# A nanobody against an ArsR/SmtB family transcription factor

The surface this nanobody covers is mostly helical. One stretch of the target presents Phe19, Glu20, Ala23 and Asn24, and another presents Pro71, Val74, Thr75, Ala78, Phe81 and Arg85, so charged side chains border a largely nonpolar patch. The target is an ArsR/SmtB family transcription factor from Roseibium, possibly a single domain of it.

Target sequence: MIENDIFRALADPTRRSIFEKLANGGKNASELRQGMEISQPAMSQHLAILRKAQLVREERQGRFVNYSVDPKGVTHIAQWFAKYRAFWPARVEALKDLLKEMDQ

Starting nanobody: QVQLVESGGGLVQAGGSLRLSCAVSGRTSSNSNMGWFRQAPGKEREFVATIFQSIGLELYADSVKGRFTISRDTAKNMVFLQMNSLKIEDTALYYCAVAPSMSLLRFFGALDELYWGQGTQVTVSS

Modelled complex:
Amino acid sequence: MIENDIFRALADPTRRSIFEKLANGGKNASELRQGMEISQPAMSQHLAILRKAQLVREERQGRFVNYSVDPKGVTHIAQWFAKYRAFWPARVEALKDLLKEMDQ
Amino acid sequence: QVQLVESGGGLVQAGGSLRLSCAVSGRTSSNSNMGWFRQAPGKEREFVATIFQSIGLELYADSVKGRFTISRDTAKNMVFLQMNSLKIEDTALYYCAVAPSMSLLRFFGALDELYWGQGTQVTVSS
């Protein structure tokens, strides 16, 4: 399921950092590696995982490959957080209401 | 100290249109991530539309895609939601939000870090 792919992709701090760098503009792999202490094969592996999860996409620009965020993946992230948040905040709000009644 | 004021809500018949406005005051970046959320009675607050200025991305919930359009006037520090072909299911309190950070993940995952307006009511009748 695509949600499982997204979860696996975002569990890694390095992949979250790569994704957030791309959320600030498209970059090639060399630009992404600037300031990161990872090898080129490791970067390629991270990008492949992010692409499989539909979080990033690539586009050839001449002899370079440019990476950017994939709108499909961003939509799935928004839906995933909304689903997860609906479960936890509702329980917290119910507890807060109960505590207010007890203070009366 | 960031304040958001939504306006443009009201009562409208199904199939109609409304345009929501959000005036943002206080210090924000021209590249701040902004969006609209909504909360219907008895439901959780849900994402509606987001504009990610730095990458030129407009994102919509599937339920509103093709009917709603988000836009921004960075010079006037405003964000808008054009709502067309309104359905009874669109009835909700609509909130404007702006992020203090550029993080996409925090925008959706850390709603308590966003600045929020008080909301504007949209009611769609048959």

Every structure and binding outcome here comes from computation rather than experiment. Residues are numbered sequentially along each chain, without an antibody numbering scheme. Each candidate is built on the current lead, the best design so far, and compared with it.

## CDR3 and the tip of CDR2

The first candidate, Leu111→Lys, brings a large loss in predicted affinity. The binder's Leu111, in CDR3, rests against target Arg85, whose long side chain offers some nonpolar surface. Lysine would put one positive charge beside another, a plausible cause, although the variant yields no reliable complex to inspect.

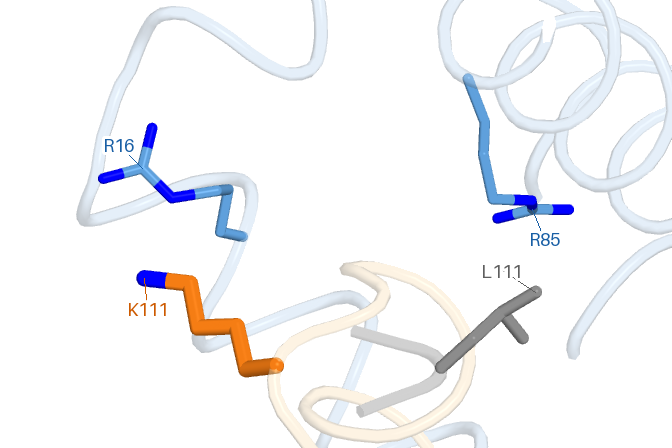
Leu111→Lys is laid onto the earlier design's pose near target Arg16 and Arg85, with the old side chain gray, the new one orange and target residues blue. Throughout, dashed lines are the polar contacts of just the one model drawn; the text follows the consensus of the predictions, so the two can differ.

For the Ser54→Gln + Leu104→Gly candidate, the computed strength of binding shrinks sharply. In the current lead, CDR2's Ser54 hydrogen-bonds to the backbone of target Ala23. CDR3's Leu104 lies against target Phe19 and Ala23, while its backbone bonds to target Glu20. Glycine removes a nonpolar side chain and glutamine lengthens a polar one, but the model cannot place this binder with confidence, and the two effects cannot be separated.

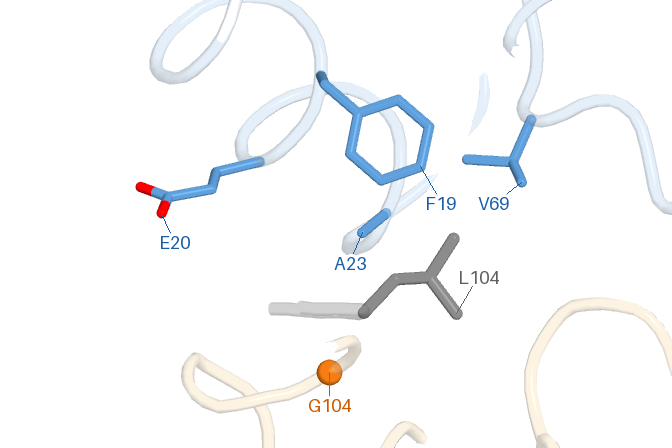
Leu104→Gly is shown with target Phe19, Glu20, Ala23 and Val69.

With Gly109→Met present, the binder's hold on the target is expected to loosen. Gly109 in CDR3 only grazes target Phe81 and Arg85, whereas methionine settles against target Phe81, Leu95 and Leu99. These new contacts look favorable and do not explain the decline. The loop may depend on glycine's backbone freedom.

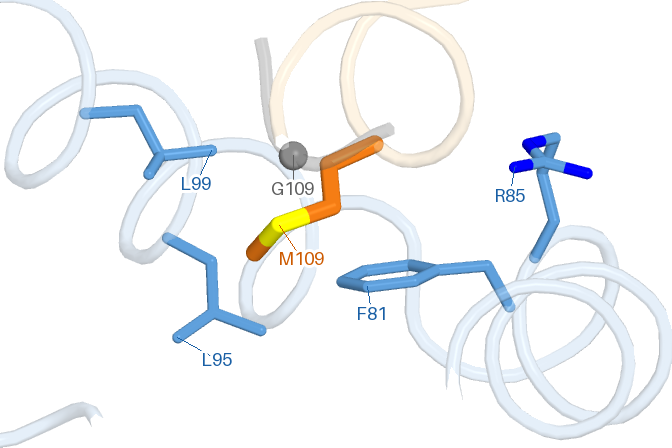
Gly109→Met is shown with target Phe81, Arg85, Leu95 and Leu99.

According to the structural model, Leu104→Trp greatly decreases binding to the target. No dependable arrangement of the two proteins emerges. Tryptophan is hydrophobic like leucine, but its rigid double ring is probably too large for the space beside target Phe19 and Ala23.

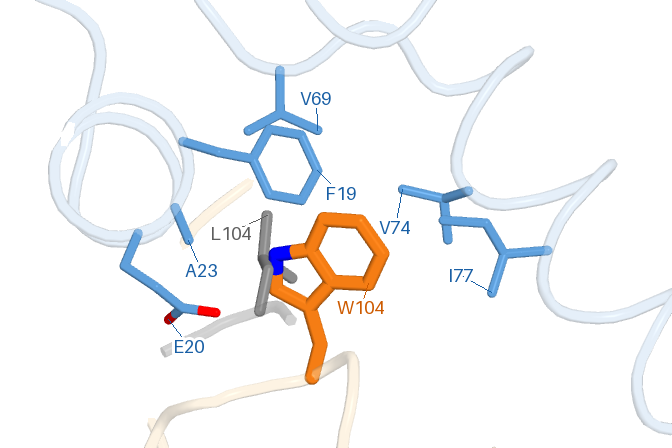
Leu104→Trp is shown with target Phe19, Glu20, Ala23, Val69, Val74 and Ile77.

The Ile55→Pro + Leu111→Thr candidate suffers a steep loss in predicted affinity. CDR2's Ile55 normally leans on target Ala23 and Asn24, and the binder's Leu111 on target Arg85. Proline constrains the backbone, while threonine offers less nonpolar surface than leucine. Either could be responsible, and the modelled complex is too uncertain to tell us more.

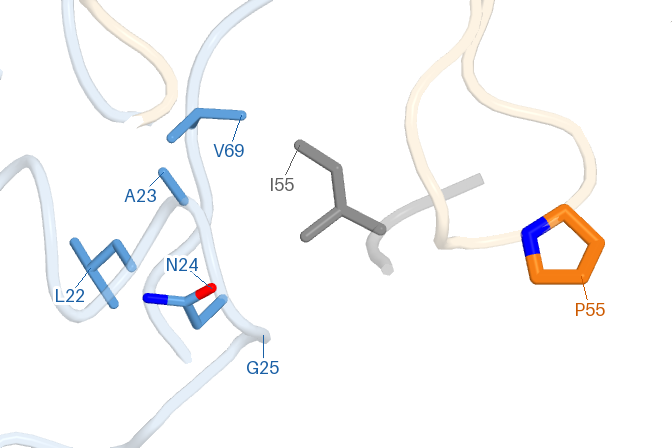
Ile55→Pro is laid onto the earlier design's pose beside target Leu22, Ala23, Asn24, Gly25 and Val69.

For Leu104→Ile, the computed strength of binding grows. Isoleucine keeps leucine's contacts with target Phe19 and Ala23 and the backbone hydrogen bond to Glu20, and it also reaches target Val69 and Val74. The binder's Phe52 now meets target Val74 too. Leucine and isoleucine are the same size but branch at different carbons, so the gain probably comes from a better-fitting shape. This candidate becomes the current lead.

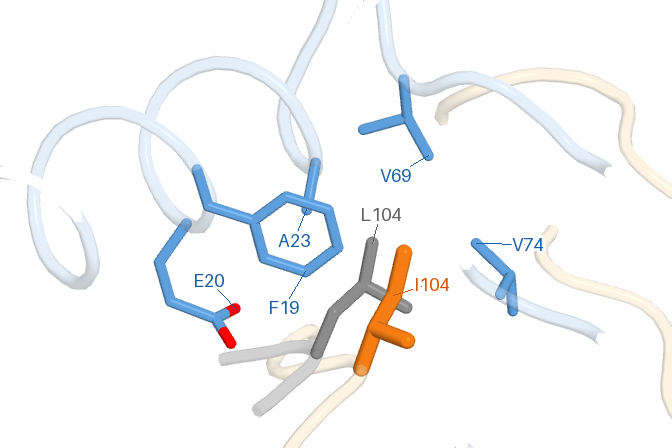
Leu104→Ile is shown with target Phe19, Glu20, Ala23, Val69 and Val74.

## Late CDR3 and the flank of CDR2

With Asp112→Glu in place, the binder's predicted hold stays about the same. Asp112 in CDR3 forms a salt bridge with target Lys96. Glutamate preserves it and also lies along the lysine side chain, so either acid seems to serve. The current lead keeps aspartate.

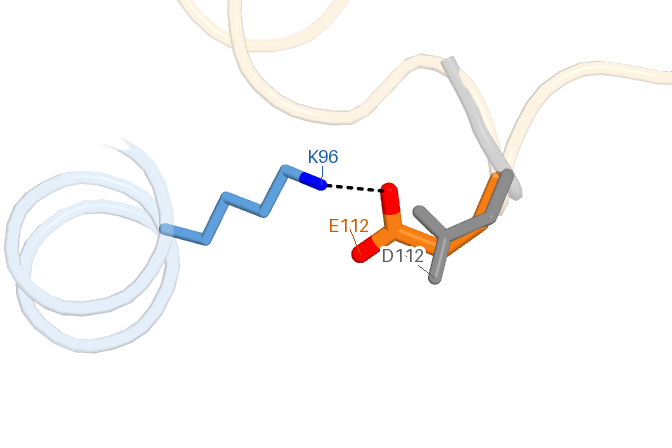
Asp112→Glu is shown with target Lys96.

In the structural model, Leu111→Ser strongly decreases binding. Serine hardly reaches target Arg85, where leucine made steady contact, and the hydrogen bond between framework Asp62 and target Gln79 also disappears. Taken with the lysine result, this suggests that position 111 needs an uncharged side chain large enough to lie against the arginine.

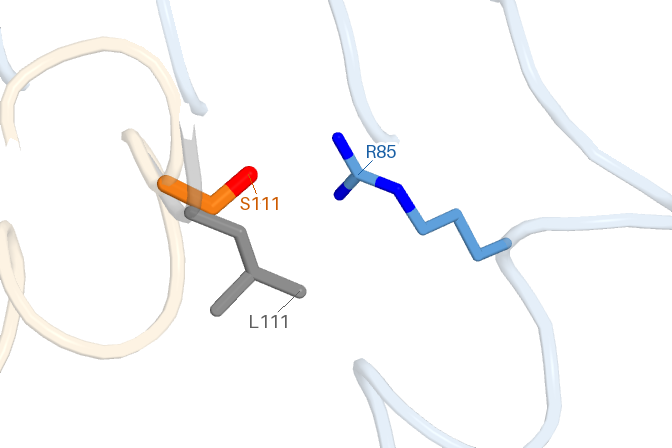
Leu111→Ser is shown with target Arg85.

The Leu59→Met + Asp112→Gly candidate gives a large drop in predicted affinity. CDR2's Leu59 covers target Val74 and Thr75, and methionine would be a more flexible substitute. Glycine at binder position 112 cannot form the salt bridge to target Lys96. Losing that bridge is a tempting explanation, but no trustworthy complex is obtained and neither mutation is tested alone.

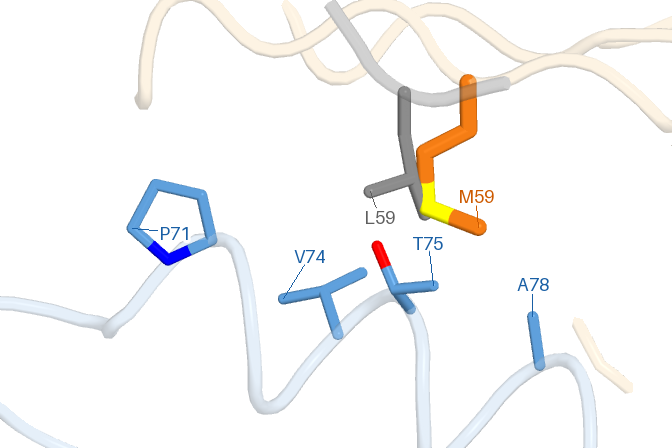
Leu59→Met is shown with target Pro71, Val74, Thr75 and Ala78.

For Leu111→Ile, the computed strength of binding persists. Isoleucine rests on target Arg85 just as leucine does. The exchange that helps at binder position 104 is neutral here, perhaps because a flexible arginine is less particular about shape than a cluster of nonpolar residues. The current lead is unchanged.

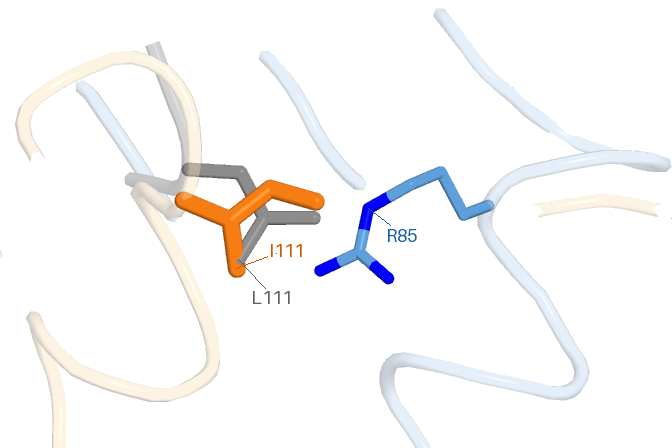
Leu111→Ile is shown with target Arg85.

## Around the target's Glu20

With Ser103→Val present, the binder's hold is expected to loosen greatly. The hydroxyl of Ser103 in CDR3 hydrogen-bonds to target Glu20, which also bonds to the backbone of binder residues 104 and 105. Valine has no hydroxyl and would set a branched nonpolar group beside the carboxylate. The model finds no convincing placement for this variant.

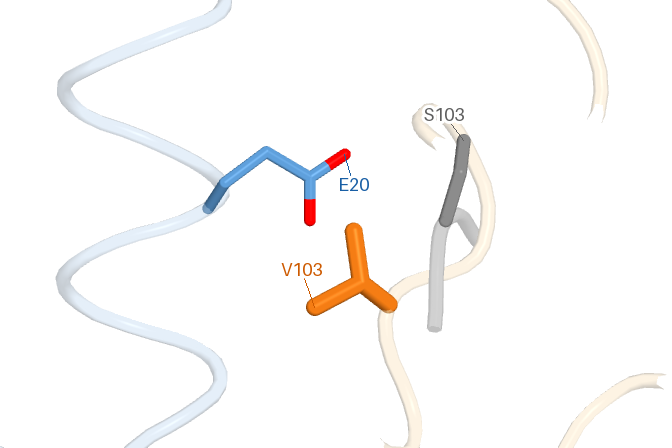
Ser103→Val is shown with target Glu20.

According to the model, Leu105→Phe also decreases binding by a wide margin. In the current lead, CDR3's Leu105 nestles among target Leu10, Phe19, Glu20, Ile77 and Leu99. The variant's position on the target is unresolved, but a flat, larger ring probably fits poorly in so enclosed a space and could disturb the backbone bond to Glu20.

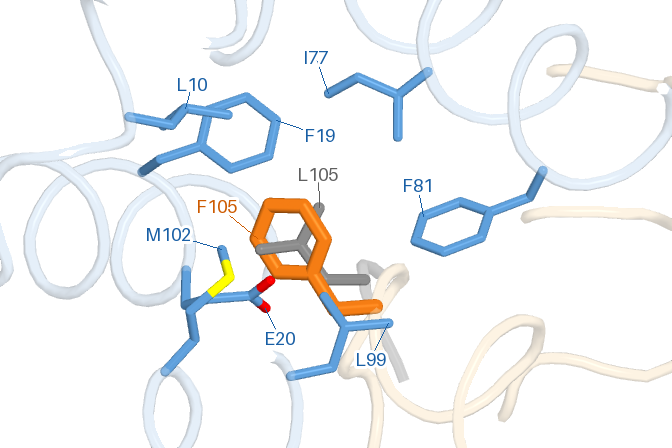
Leu105→Phe is shown with target Leu10, Phe19, Glu20, Ile77, Phe81, Leu99 and Met102.

Ser103→Leu produces a heavy loss in predicted affinity, again without a reliable complex. Like valine, leucine cannot replace serine's hydrogen bond to target Glu20. Both are also bulkier than serine, so these results alone cannot distinguish crowding from the missing bond.

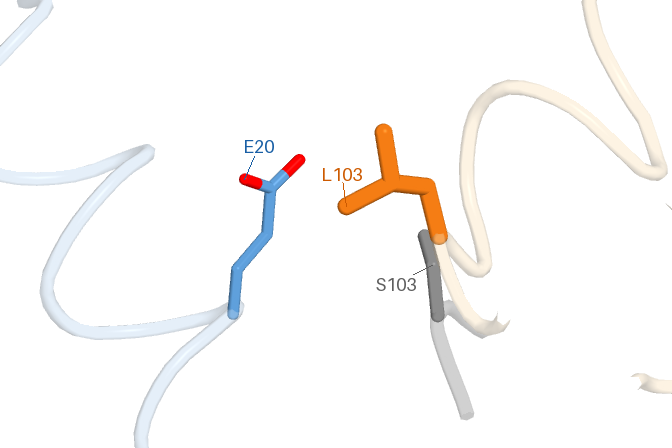
Ser103→Leu is shown with target Glu20.

For Ser103→Ala, the computed strength of binding falls steeply, and the binding mode is again uncertain. Alanine is essentially serine without its hydroxyl, so crowding is an unlikely cause. The simplest inference covering valine, leucine and alanine is that the hydrogen bond to target Glu20 matters.

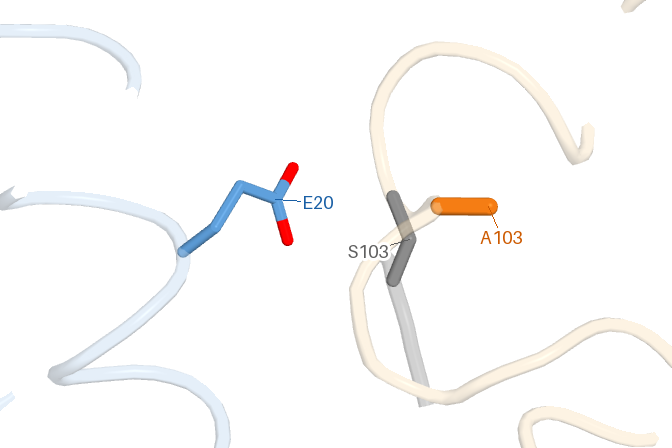
Ser103→Ala is shown with target Glu20.

## The Asn24 edge and the middle of CDR3

With Ser54→Ala + Leu111→Trp present, the binder's hold is expected to tighten. The binder's Ala54 gives up serine's hydrogen bond to the backbone of target Ala23 and sits against target Asn24 instead. Trp111 keeps the contact with target Arg85, and an indole ring is well suited to stacking on arginine.

Elsewhere, the binder's Arg106 gains a hydrogen bond to the backbone of target Leu99 and a contact with target Lys100. The bond from binder Asp62 to target Gln79 is lost, which suggests it is dispensable. Neither mutation can claim the improvement alone, and both pass into the current lead.

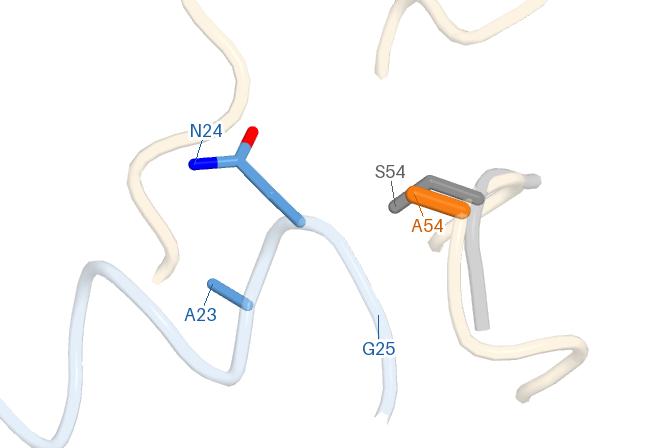
Ser54→Ala is shown with target Ala23, Asn24 and Gly25.

According to the structural model, Phe107→Trp increases binding. Neither ring at this CDR3 position touches the target consistently, and the binder even loses the contacts of Arg106 with target Lys100 and of Ala110 with target Lys96. The contacts therefore do not explain the gain, though tryptophan might support the loop's conformation. The mutation joins the current lead.

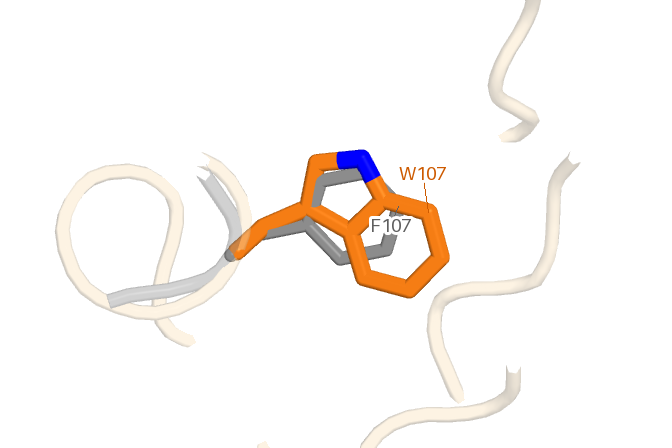
Phe107→Trp is shown with no target residue close enough to be drawn.

Phe108→Tyr brings a loss in predicted affinity. CDR3's Phe108 lies against target Val74, Ala78 and Phe81, and its backbone hydrogen-bonds to target Arg85. Tyrosine retains all of this except the Val74 contact, and the binder's Leu59 also parts from target Thr75. The added hydroxyl probably sits poorly in these nonpolar surroundings, so phenylalanine stays.

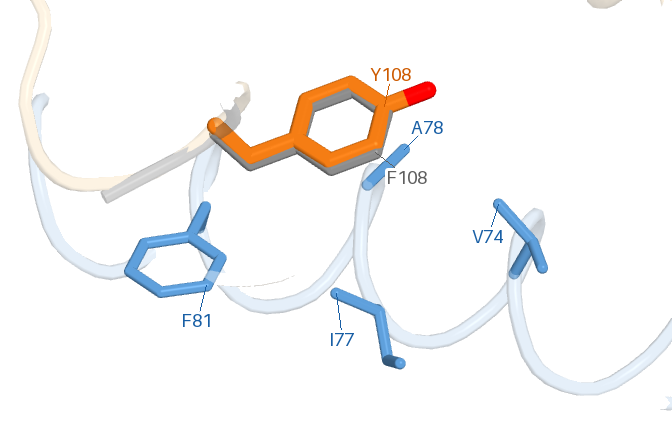
Phe108→Tyr is shown with target Val74, Ile77, Ala78 and Phe81.

For Ala54→Glu, the computed strength of binding shrinks markedly. Alanine rests on target Asn24, whereas glutamate only brushes target Ala23, Asn24 and Gly25. The binder's Ile55 trades target Ala23 for Val74, and its Leu59 loses target Val74 and Thr75. A long, charged side chain seems to dislodge CDR2. A preference for small residues here would also fit the earlier candidate containing Gln54.

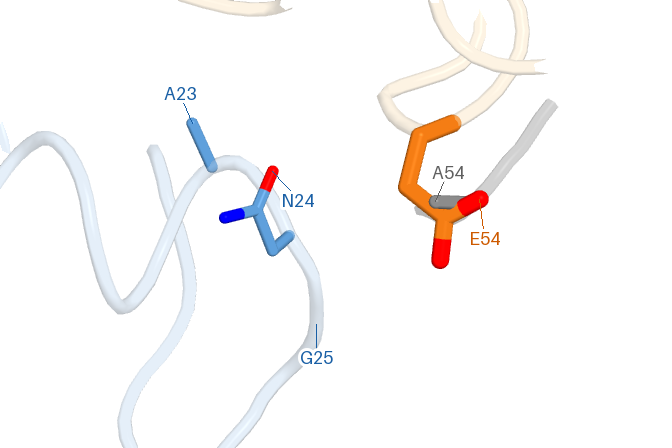
Ala54→Glu is shown with target Ala23, Asn24 and Gly25.

## The assembled interface

The best design overall carries Ser54→Ala + Leu104→Ile + Phe107→Trp + Leu111→Trp. Its predicted binding is far better than that of the starting nanobody, and its interface is modelled with confidence.

Final nanobody: QVQLVESGGGLVQAGGSLRLSCAVSGRTSSNSNMGWFRQAPGKEREFVATIFQAIGLELYADSVKGRFTISRDTAKNMVFLQMNSLKIEDTALYYCAVAPSMSILRWFGAWDELYWGQGTQVTVSS

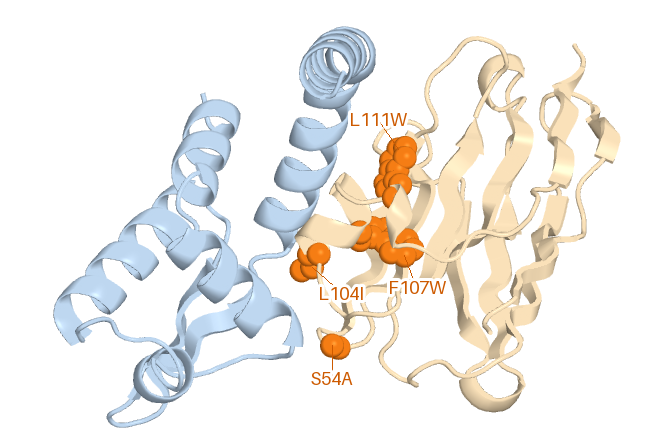
The whole final complex is shown with the target pale blue, the binder pale orange and the side chains that differ from the start as orange spheres.

## What this target wants from a binder

The predictions favor a CDR3 that surrounds target Glu20 with hydrogen bonds, from the hydroxyl of Ser103 and the backbone of residues 104 and 105. Those two positions do best with medium-sized aliphatic side chains: isoleucine at 104, reaching target Phe19, Ala23, Val69 and Val74, and leucine at 105, among target Leu10, Phe19 and Ile77.

The binder's Phe108 suits the nonpolar patch at target Val74, Ala78 and Phe81, while position 111 favors a sizeable hydrophobic or aromatic residue against target Arg85. In CDR2, a small residue at 54 fits beside target Asn24, and Phe52, Ile55, Leu57 and Leu59 together cover the surface from target Ala23 to Thr75. Tryptophan is favored at binder position 107 for reasons the contacts leave open, and either acid is accepted at 112.

The predictions argue against nonpolar replacements for the binder's Ser103, aromatic rings at 104 or 105, tyrosine at 108, methionine in place of Gly109, lysine or serine at 111, and glutamate at 54.